# A nanobody against ribosomal silencing factor RsfS

RsfS, here from Gammaproteobacteria, is a protein that keeps the bacterial ribosomal subunits from joining. The site lay across its strands around Trp77, the adjoining loops and the helical stretch near its C-terminus.

Target sequence: MLREELKDFLADKADDMKAENIQIINVEGKSNVTDFMIVCTGTSKRHVASIAEHASEEVKKMGMDPLAMDGEEQGEWVILDMGTSMLHVMQEEQRELYQLEKLWG

Starting nanobody: QVQLQESGGGLVQAGGSLRLSCKASGITLSKYTMTWYRQAPGKERELVALIARKRFADTVDSVKGRFTISRDNVQNTVYLEMNNLKPEDTAVYYCNARNGSTGANYWGQGTQVTVSS

A model of the two together, with the target as the first chain:
């Protein structure tokens, strides 16, 4: 899967699980960690974890291996690292608190 | 009691390097989102770098490639490696620790960085 397709696929899988306020941010040249950030909101710790788990399962079905998944035990902010794209699933409180988008804007 | 203590600031010529440290007591840094901010005279405090989770770390665009944030969980310390310093980097640098689950929000008292031309 091309990186342009992967970012859209991750957003689509987050949407499957009813993630809110899904944003795809092109961070090429603005971030040292990836090319695209997908940031979205879950309504509870369980929902946040479920969104990330679903996305992870779906990319595996497409023959890709995530580099890492971090934070799934706590469920307030889960990161799925795919290399060229990184999915951030956050509860609204943590999303507003950390305002990660300011790093890239 | 929780304390964040910044150190490593000072006066340096443009093109030079400094390493800032933020040592914590009373909390375990790995459970926190750690951020460096800076504030120049007459300006608002601005974000510089963030490190969180097990391995997520990034900086703002204006310092990209020159600054690196890192964490040593054994020493309970966060670092900001600053290379190729410019006069516009002159500011007081603050360490911040936040835990979104508990609402905890701690600030250090800051360390001055002055870059002369």
């Amino acid at each position: 899967m091309l990186r342009e397709e992967l970012k859209d696929f991750l957003a689509d899988k987050a949407d499957d699980m009813k993630a809110e306020n899904i944003q795809i941010i092109n961070v090429e040249g603005k971030s040292n960690v990836t090319d695209f950030m997908i940031v979205c909101t879950g309504t509870s710790k369980r929902h946040v974890a479920s969104i990330a788990e679903h996305a992870s399962e779906e990319v595996k079905k497409m023959g890709m291996d995530p580099l890492a998944m971090d934070g799934e035990e706590q469920g307030e902010w889960v990161i799925l690292d795919m290399g060229t794209s990184m999915l951030h699933v956050m509860q609204e409180e943590q999303r507003e608190l950390y305002q990660l988008e300011k790093l890239w804007g | 009691q929780v304390q964040l203590q910044e150190s490593g600031g000072g006066l340096v010529q443009a093109g030079g390097s400094l390493r800032l440290s933020c040592k914590a007591s009373g909390i375990t840094l790995s459970k926190y989102t750690m951020t460096w901010y800076r504030q120049a005279p007459g300006k608002e405090r601005e974000l510089v770098a963030l490190i969180a989770r097990k391995r997520f770390a990034d900086t703002v665009d204006s310092v990209k490639g020159r600054f690196t944030i890192s964490r040593d969980n054994v020493q309970n310390t966060v670092y900001l490696e600053m290379n190729n310093l410019k006069p516009e980097d002159t500011a007081v640098y603050y360490c911040n620790a936040r835990n979104g689950s508990t609402g905890a929000n701690y600030w250090g008292q800051g360390t001055q960085v002055t870059v002369s031309s």

Numbering runs sequentially along each chain, not by an antibody scheme. All structures and changes in binding were predicted, and none was measured. A script chose the edits, making each variant from the running best.

## CDR2 and CDR3 around the target's Trp77

The first variant had phenylalanine in place of Ala52, which lay against the target's Trp77 from CDR2, and serine in place of Gly100, whose CDR3 backbone hydrogen-bonded to the target's Gln94 and Tyr98. Modelled in the complex, it was seemingly a weaker binder and was set aside. Phe52 also reached the target's Ile79, but Ser100 bonded only to Gln94. The lost bonding may have outweighed the added packing.

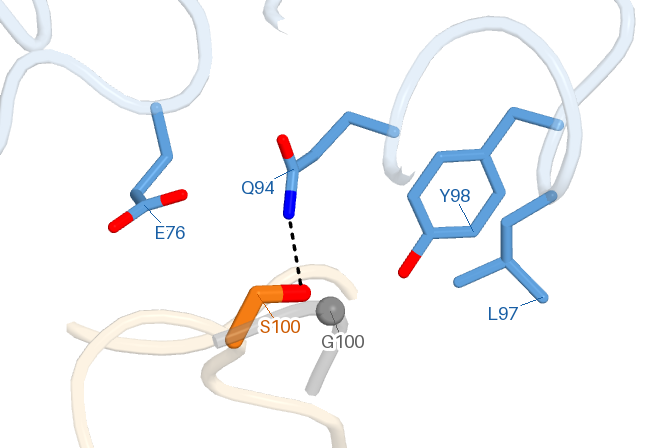
Serine in place of Gly100 near the target's Gln94 and Tyr98, with the old side chain gray, the new one orange and target residues blue. Each close-up shows one of several predicted models, with close polar atoms joined by dashes; the discussion ignores those that don't recur across predictions.

Next came tyrosine in place of Asn99, a CDR3 residue that only grazed the target's Tyr98. The predicted result was a large improvement in binding, and this became the running best. Tyr99 rested on the target's Gln74, probably offering that polar loop a broad, flat surface that asparagine could not.

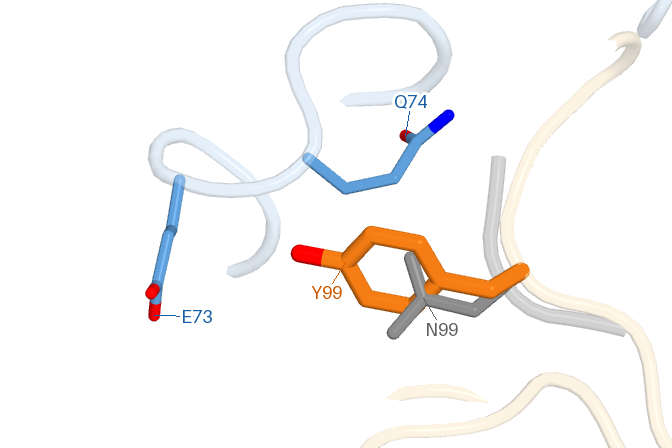
Tyrosine in place of Asn99 by the target's Glu73 and Gln74, with the old binder overlaid on the new pose.

Phenylalanine in place of Ala52 was then paired with glutamate in place of Asp58, which hydrogen-bonded from CDR2 to the target's Trp104. Our model suggested enhanced recognition, and both were carried forward. Phe52 covered the target's Gly71, Trp77 and Ile79, while the longer Glu58 bonded to its Ser31 and leaned on Trp104. Either the ring's coverage or the acid's reach could have helped.

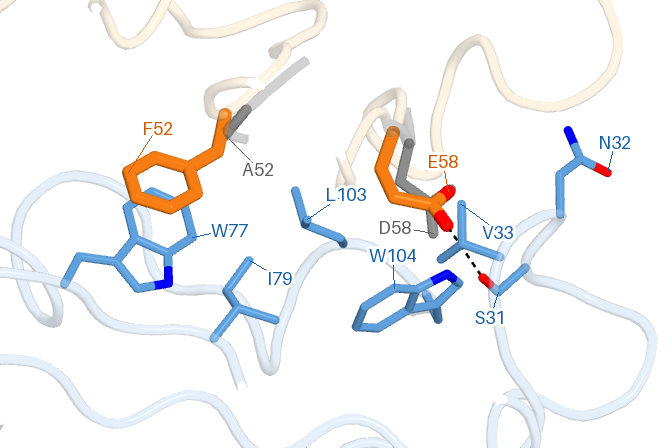
Glutamate in place of Asp58 and phenylalanine in place of Ala52, with the target's Ser31, Trp77, Ile79 and Trp104.

Valine in place of Phe52, on that largely nonpolar patch, came with arginine in place of Tyr99, on the target's Gln74. With these in the binder, predicted affinity fell sharply, and neither was kept. Val52 no longer reached the target's Gly71, and Arg99 only skimmed Gln74 and Glu76. Losing either ring could have been responsible.

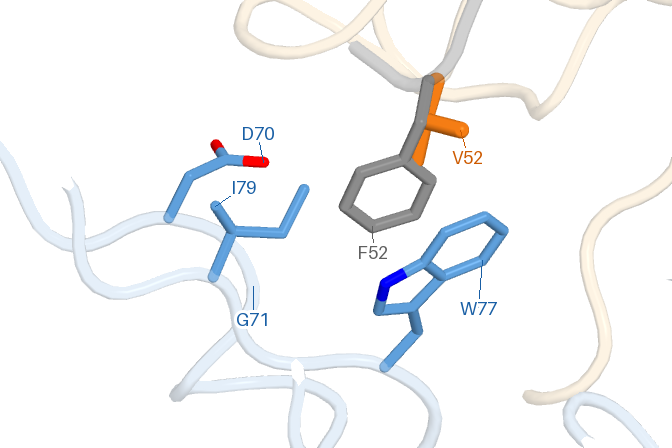
Valine in place of Phe52, with the target's Gly71, Trp77 and Ile79.

## The target's loop from Asp70 to Glu76

Lysine in place of Arg53, which formed salt bridges with the target's Asp70 and Glu73, accompanied valine in place of Arg98, which lay on the target's Leu97. Predicted affinity went far down, leaving the running best unchanged. Lys53 bonded to the target's Gln74 but made neither salt bridge, and Val98 made little contact. The backbone bonds from binder residues 54 and 55 to Asp70 also vanished, suggesting that CDR2 had shifted.

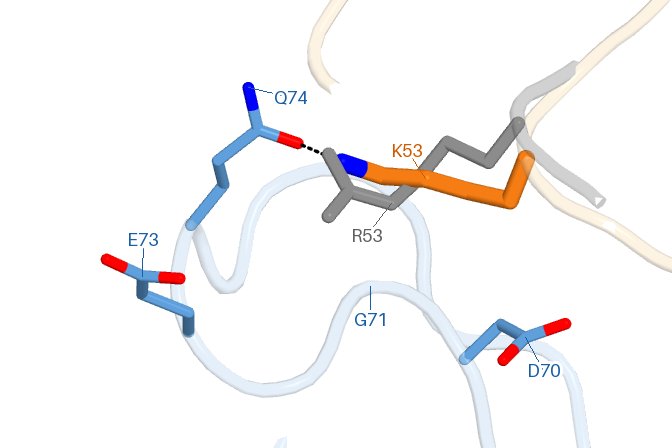
Lysine in place of Arg53, with the target's Asp70, Glu73 and Gln74.

Glutamine in place of Tyr99 changed only the residue resting on the target's Gln74. The modelled variant was seemingly a much weaker binder, so tyrosine stayed. Gln99 hardly met Gln74, and the same CDR2 backbone bonds were lost. The ring may therefore have steadied the wider pose.

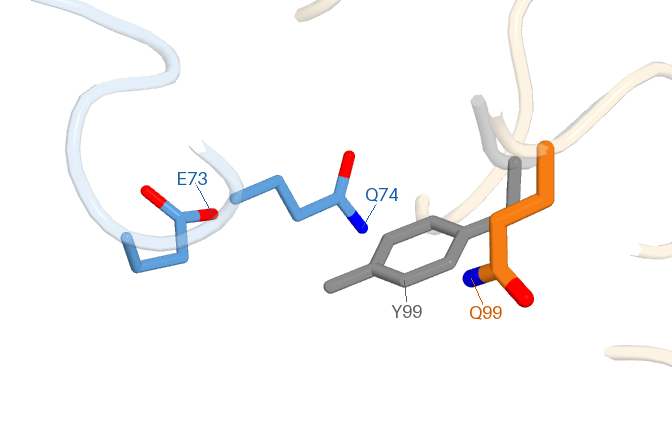
Glutamine in place of Tyr99, beside the target's Glu73 and Gln74.

Arginine in place of Lys54 altered a residue whose backbone bonded to the target's Asp70. The expected result was essentially no change in binding, and lysine was retained. Arg54 kept that bond and added packing on Asp70. A main-chain bond plausibly tolerated either long, basic side chain.

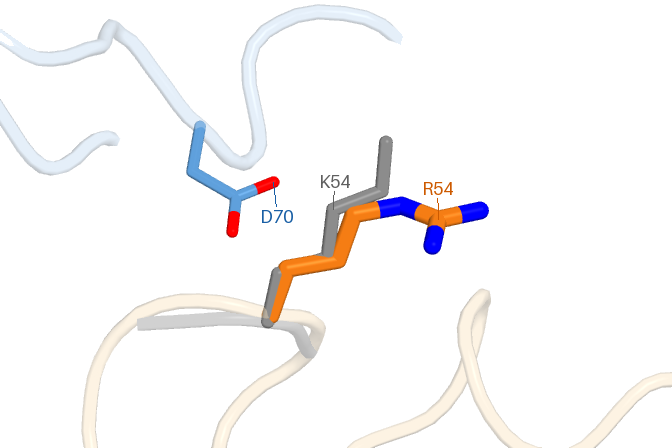
Arginine in place of Lys54, next to the target's Asp70.

Aspartate in place of Phe52, over the target's Trp77 and Ile79, came with phenylalanine in place of Tyr99, against its Gln74. Our model suggested severely hindered recognition, and the pair was dropped. No reliable pose emerged. An acid on a nonpolar patch near the target's Asp70 was a plausible cause, but the missing tyrosine hydroxyl could not be judged separately.

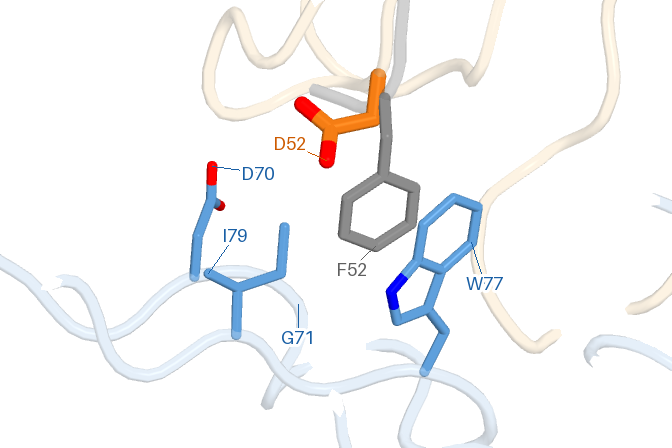
Aspartate in place of Phe52 near the target's Asp70, Trp77 and Ile79, with the variant overlaid on the earlier pose.

Isoleucine in place of Phe52, on the same patch, was joined by threonine in place of Ser101, which hydrogen-bonded from CDR3 to the target's Glu76 and Gln94. With both in the binder, computed affinity fell steeply, and neither was adopted. Ile52 missed the target's Gly71, while Thr101 held Glu76 and touched Glu93 but lost the Gln94 bond. Branched side chains may have fitted one or both places poorly.

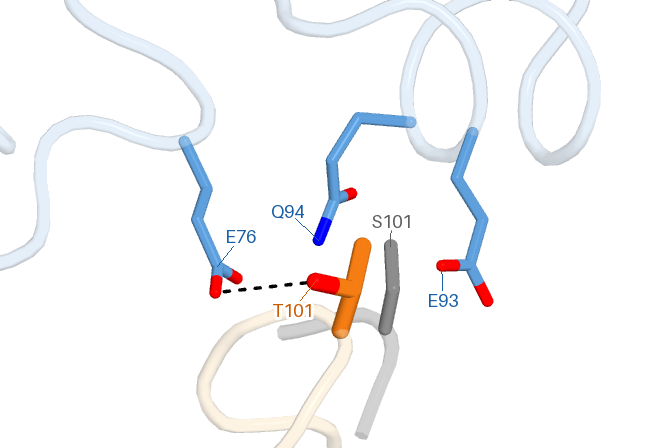
Threonine in place of Ser101, with the target's Glu76, Glu93 and Gln94.

Glycine in place of Arg53, the partner of the target's Asp70 and Glu73, came with asparagine in place of Arg98, on its Leu97. Predicted affinity went up, giving a new running best. Neither new residue made much contact, but binder Lys54 gained a salt bridge to Asp70, and Arg55 bonded to the backbone of the target's Val33. Glycine may have let CDR2 resettle, though the edits were not separated.

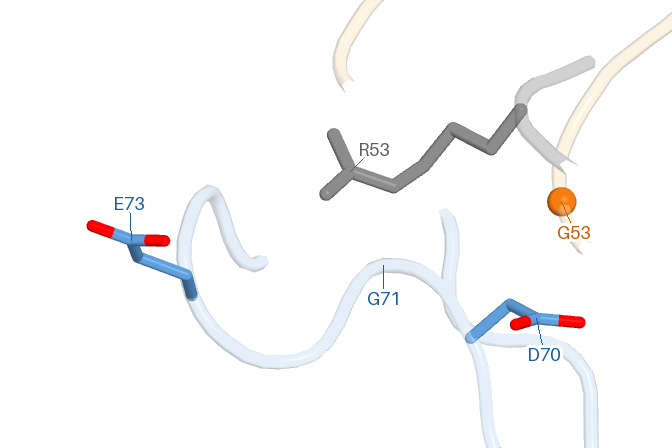
Glycine in place of Arg53, with the target's Asp70, Gly71 and Glu73.

## CDR2 across the target's strands

Serine in place of Leu50, which touched the target's Trp77 and Leu103, accompanied lysine in place of Arg55, which paired with the target's Asp81, lay on Met86 and bonded to the Val33 and Gly83 backbones. The modelled variant was seemingly a far weaker binder and was discarded. Its pose was too uncertain to read. Serine offers little nonpolar surface and lysine fewer hydrogen-bond donors than arginine, so either could have mattered.

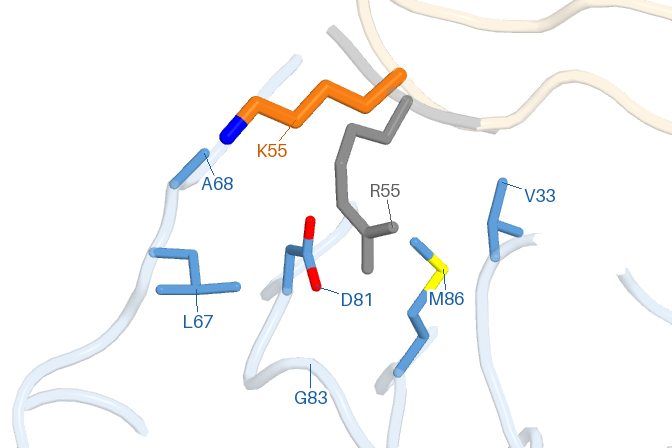
Lysine in place of Arg55, with the target's Val33, Asp81, Gly83 and Met86.

Tyrosine in place of Gly53, which just brushed the target's Asp70, came with asparagine in place of Arg55, the partner of its Asp81. The predicted result was a large loss of binding, so the running best stood. Tyr53 lay along the target's Asp70, Gly71 and Gln74, but Asn55 lost arginine's network and binder Lys54 lost its salt bridge. The added packing apparently could not replace those interactions.

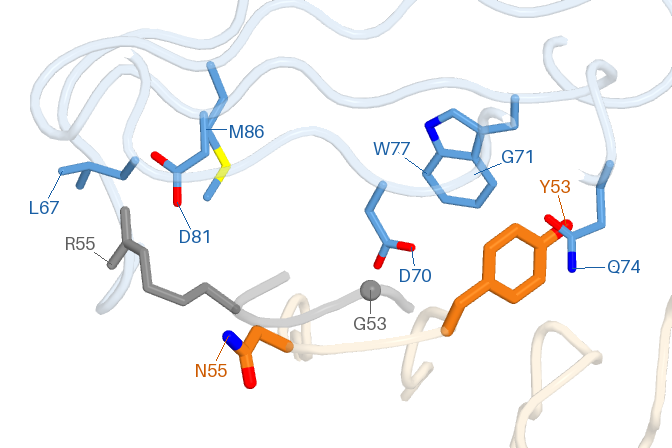
Asparagine in place of Arg55 and tyrosine in place of Gly53, with the target's Asp70, Gln74, Asp81 and Met86.

Valine in place of Lys54, salt-bridged to the target's Asp70, came with isoleucine in place of Phe56, which nestled among its Met37, Trp77, Ile79, Met86, His88, Leu100 and Trp104. Our model suggested greatly hindered recognition, and both were rejected. Val54 kept the backbone bond without the charge, while Ile56 reached only the target's Met86 and His88. An underfilled hydrophobic pocket and a lost salt bridge were both likely costs.

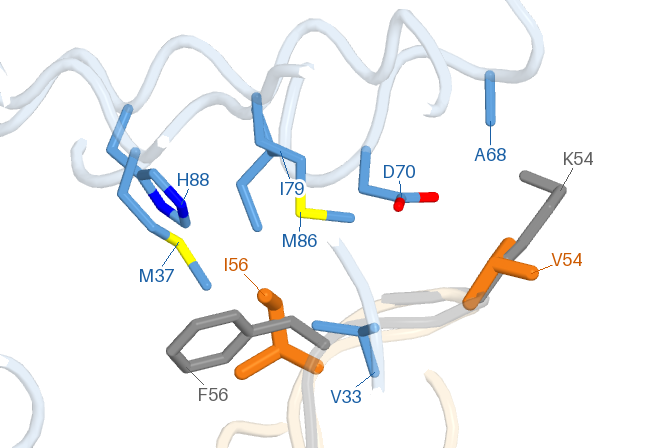
Isoleucine in place of Phe56 and valine in place of Lys54, with the target's Met37, Asp70, Met86 and His88.

Alanine in place of Phe52, over the target's Gly71, Trp77 and Ile79, and asparagine in place of Tyr99, on its Gln74, restored the starting residues. With these in the binder, predicted affinity fell, and the rings were kept. Ala52 touched only Trp77, and Asn99 scarcely reached the loop, consistent with lost coverage. The contacts did not explain why this fall was milder than with other replacements there.

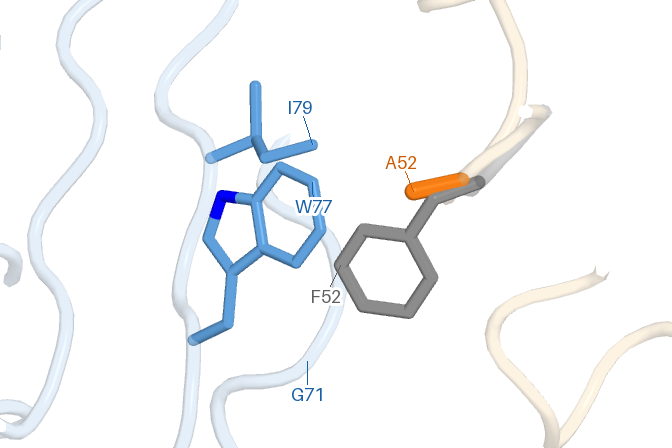
Alanine in place of Phe52, with the target's Gly71, Trp77 and Ile79.

## The target's Tyr98 helix and neighbouring strands

Valine in place of Thr33, a CDR1 residue on the target's Tyr98, came with glutamate in place of Gly100, which lightly touched its Gln74, Glu76 and Gln94. Predicted affinity went down, and neither was carried forward. Binder Val33 added contact with the target's Trp77, but Glu100 sat close to its Glu76, making charge repulsion the likelier cause.

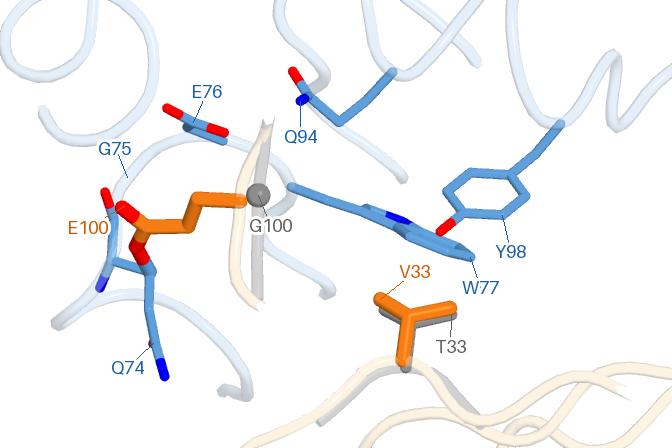
Glutamate in place of Gly100 and valine in place of Thr33, with the target's Glu76, Trp77 and Tyr98.

Tryptophan in place of Asn98, which grazed the target's Gln94 and Tyr98, accompanied isoleucine in place of Tyr99, on its Gln74. The modelled variant was seemingly a much weaker binder and was set aside. Trp98 spread over the target's Glu93, Gln94, Leu97 and Tyr98, but Ile99 hardly touched Gln74. The extra helix contact may have failed to offset losing tyrosine.

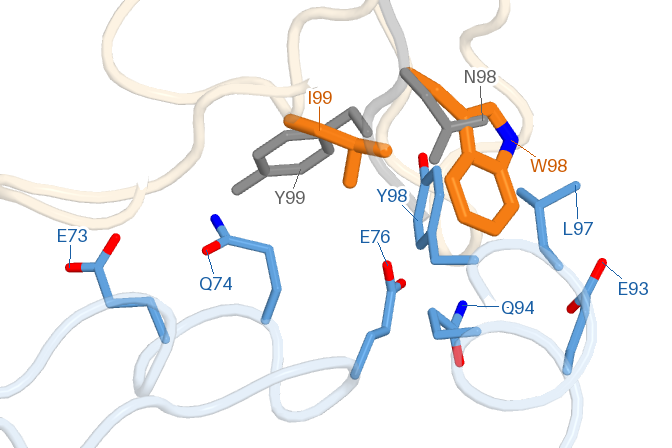
Tryptophan in place of Asn98 and isoleucine in place of Tyr99, with the target's Gln74, Gln94, Leu97 and Tyr98.

Leucine in place of Phe52, on the target's Trp77 patch, came with tyrosine in place of Arg55, paired with its Asp81. The expected result was a large loss of binding, and neither was kept. Leu52 missed the target's Gly71, Tyr55 lay on Ala68 and Asp70 instead, and binder Lys54 lost its salt bridge. CDR2 had probably lost its charged anchors.

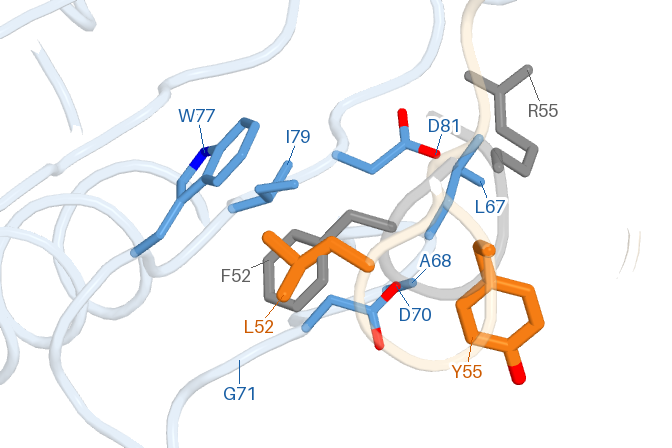
Tyrosine in place of Arg55 and leucine in place of Phe52, with the target's Ala68, Asp70, Trp77 and Asp81.

## What RsfS wanted from a binder

The best design overall differed from the start at Phe52, Gly53, Glu58, Asn98 and Tyr99. It had a confidently modelled interface and was predicted to bind far better.

Final nanobody: QVQLQESGGGLVQAGGSLRLSCKASGITLSKYTMTWYRQAPGKERELVALIFGKRFAETVDSVKGRFTISRDNVQNTVYLEMNNLKPEDTAVYYCNANYGSTGANYWGQGTQVTVSS

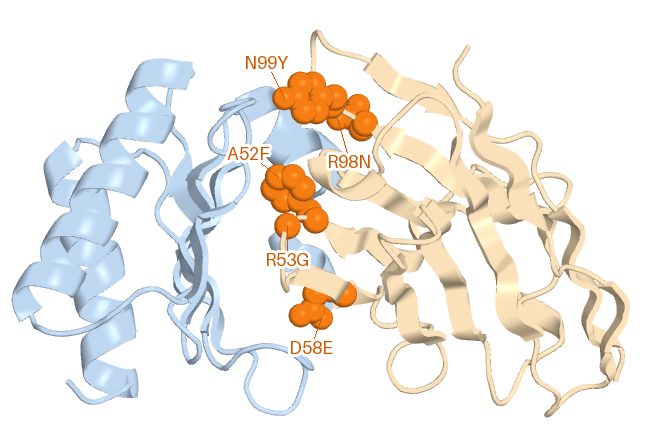
The final complex, with the target pale blue, the binder pale orange and side chains that differ from the start as orange spheres.

The predictions favored tyrosine at binder position 99 against the target's Gln74, the one gain traced to a single edit. On evidence from paired edits, they favored a hydrophobic CDR2 core of Leu50, Phe52 and Phe56 around the target's Trp77. Around that core they favored binder Lys54 facing Asp70, Arg55 facing Asp81 and Glu58 reaching Ser31 and Trp104, with glycine at 53 and asparagine at 98. They disfavored variants that traded the rings for smaller side chains, replaced Arg55, or put an acid on the nonpolar patch or beside the target's Glu76.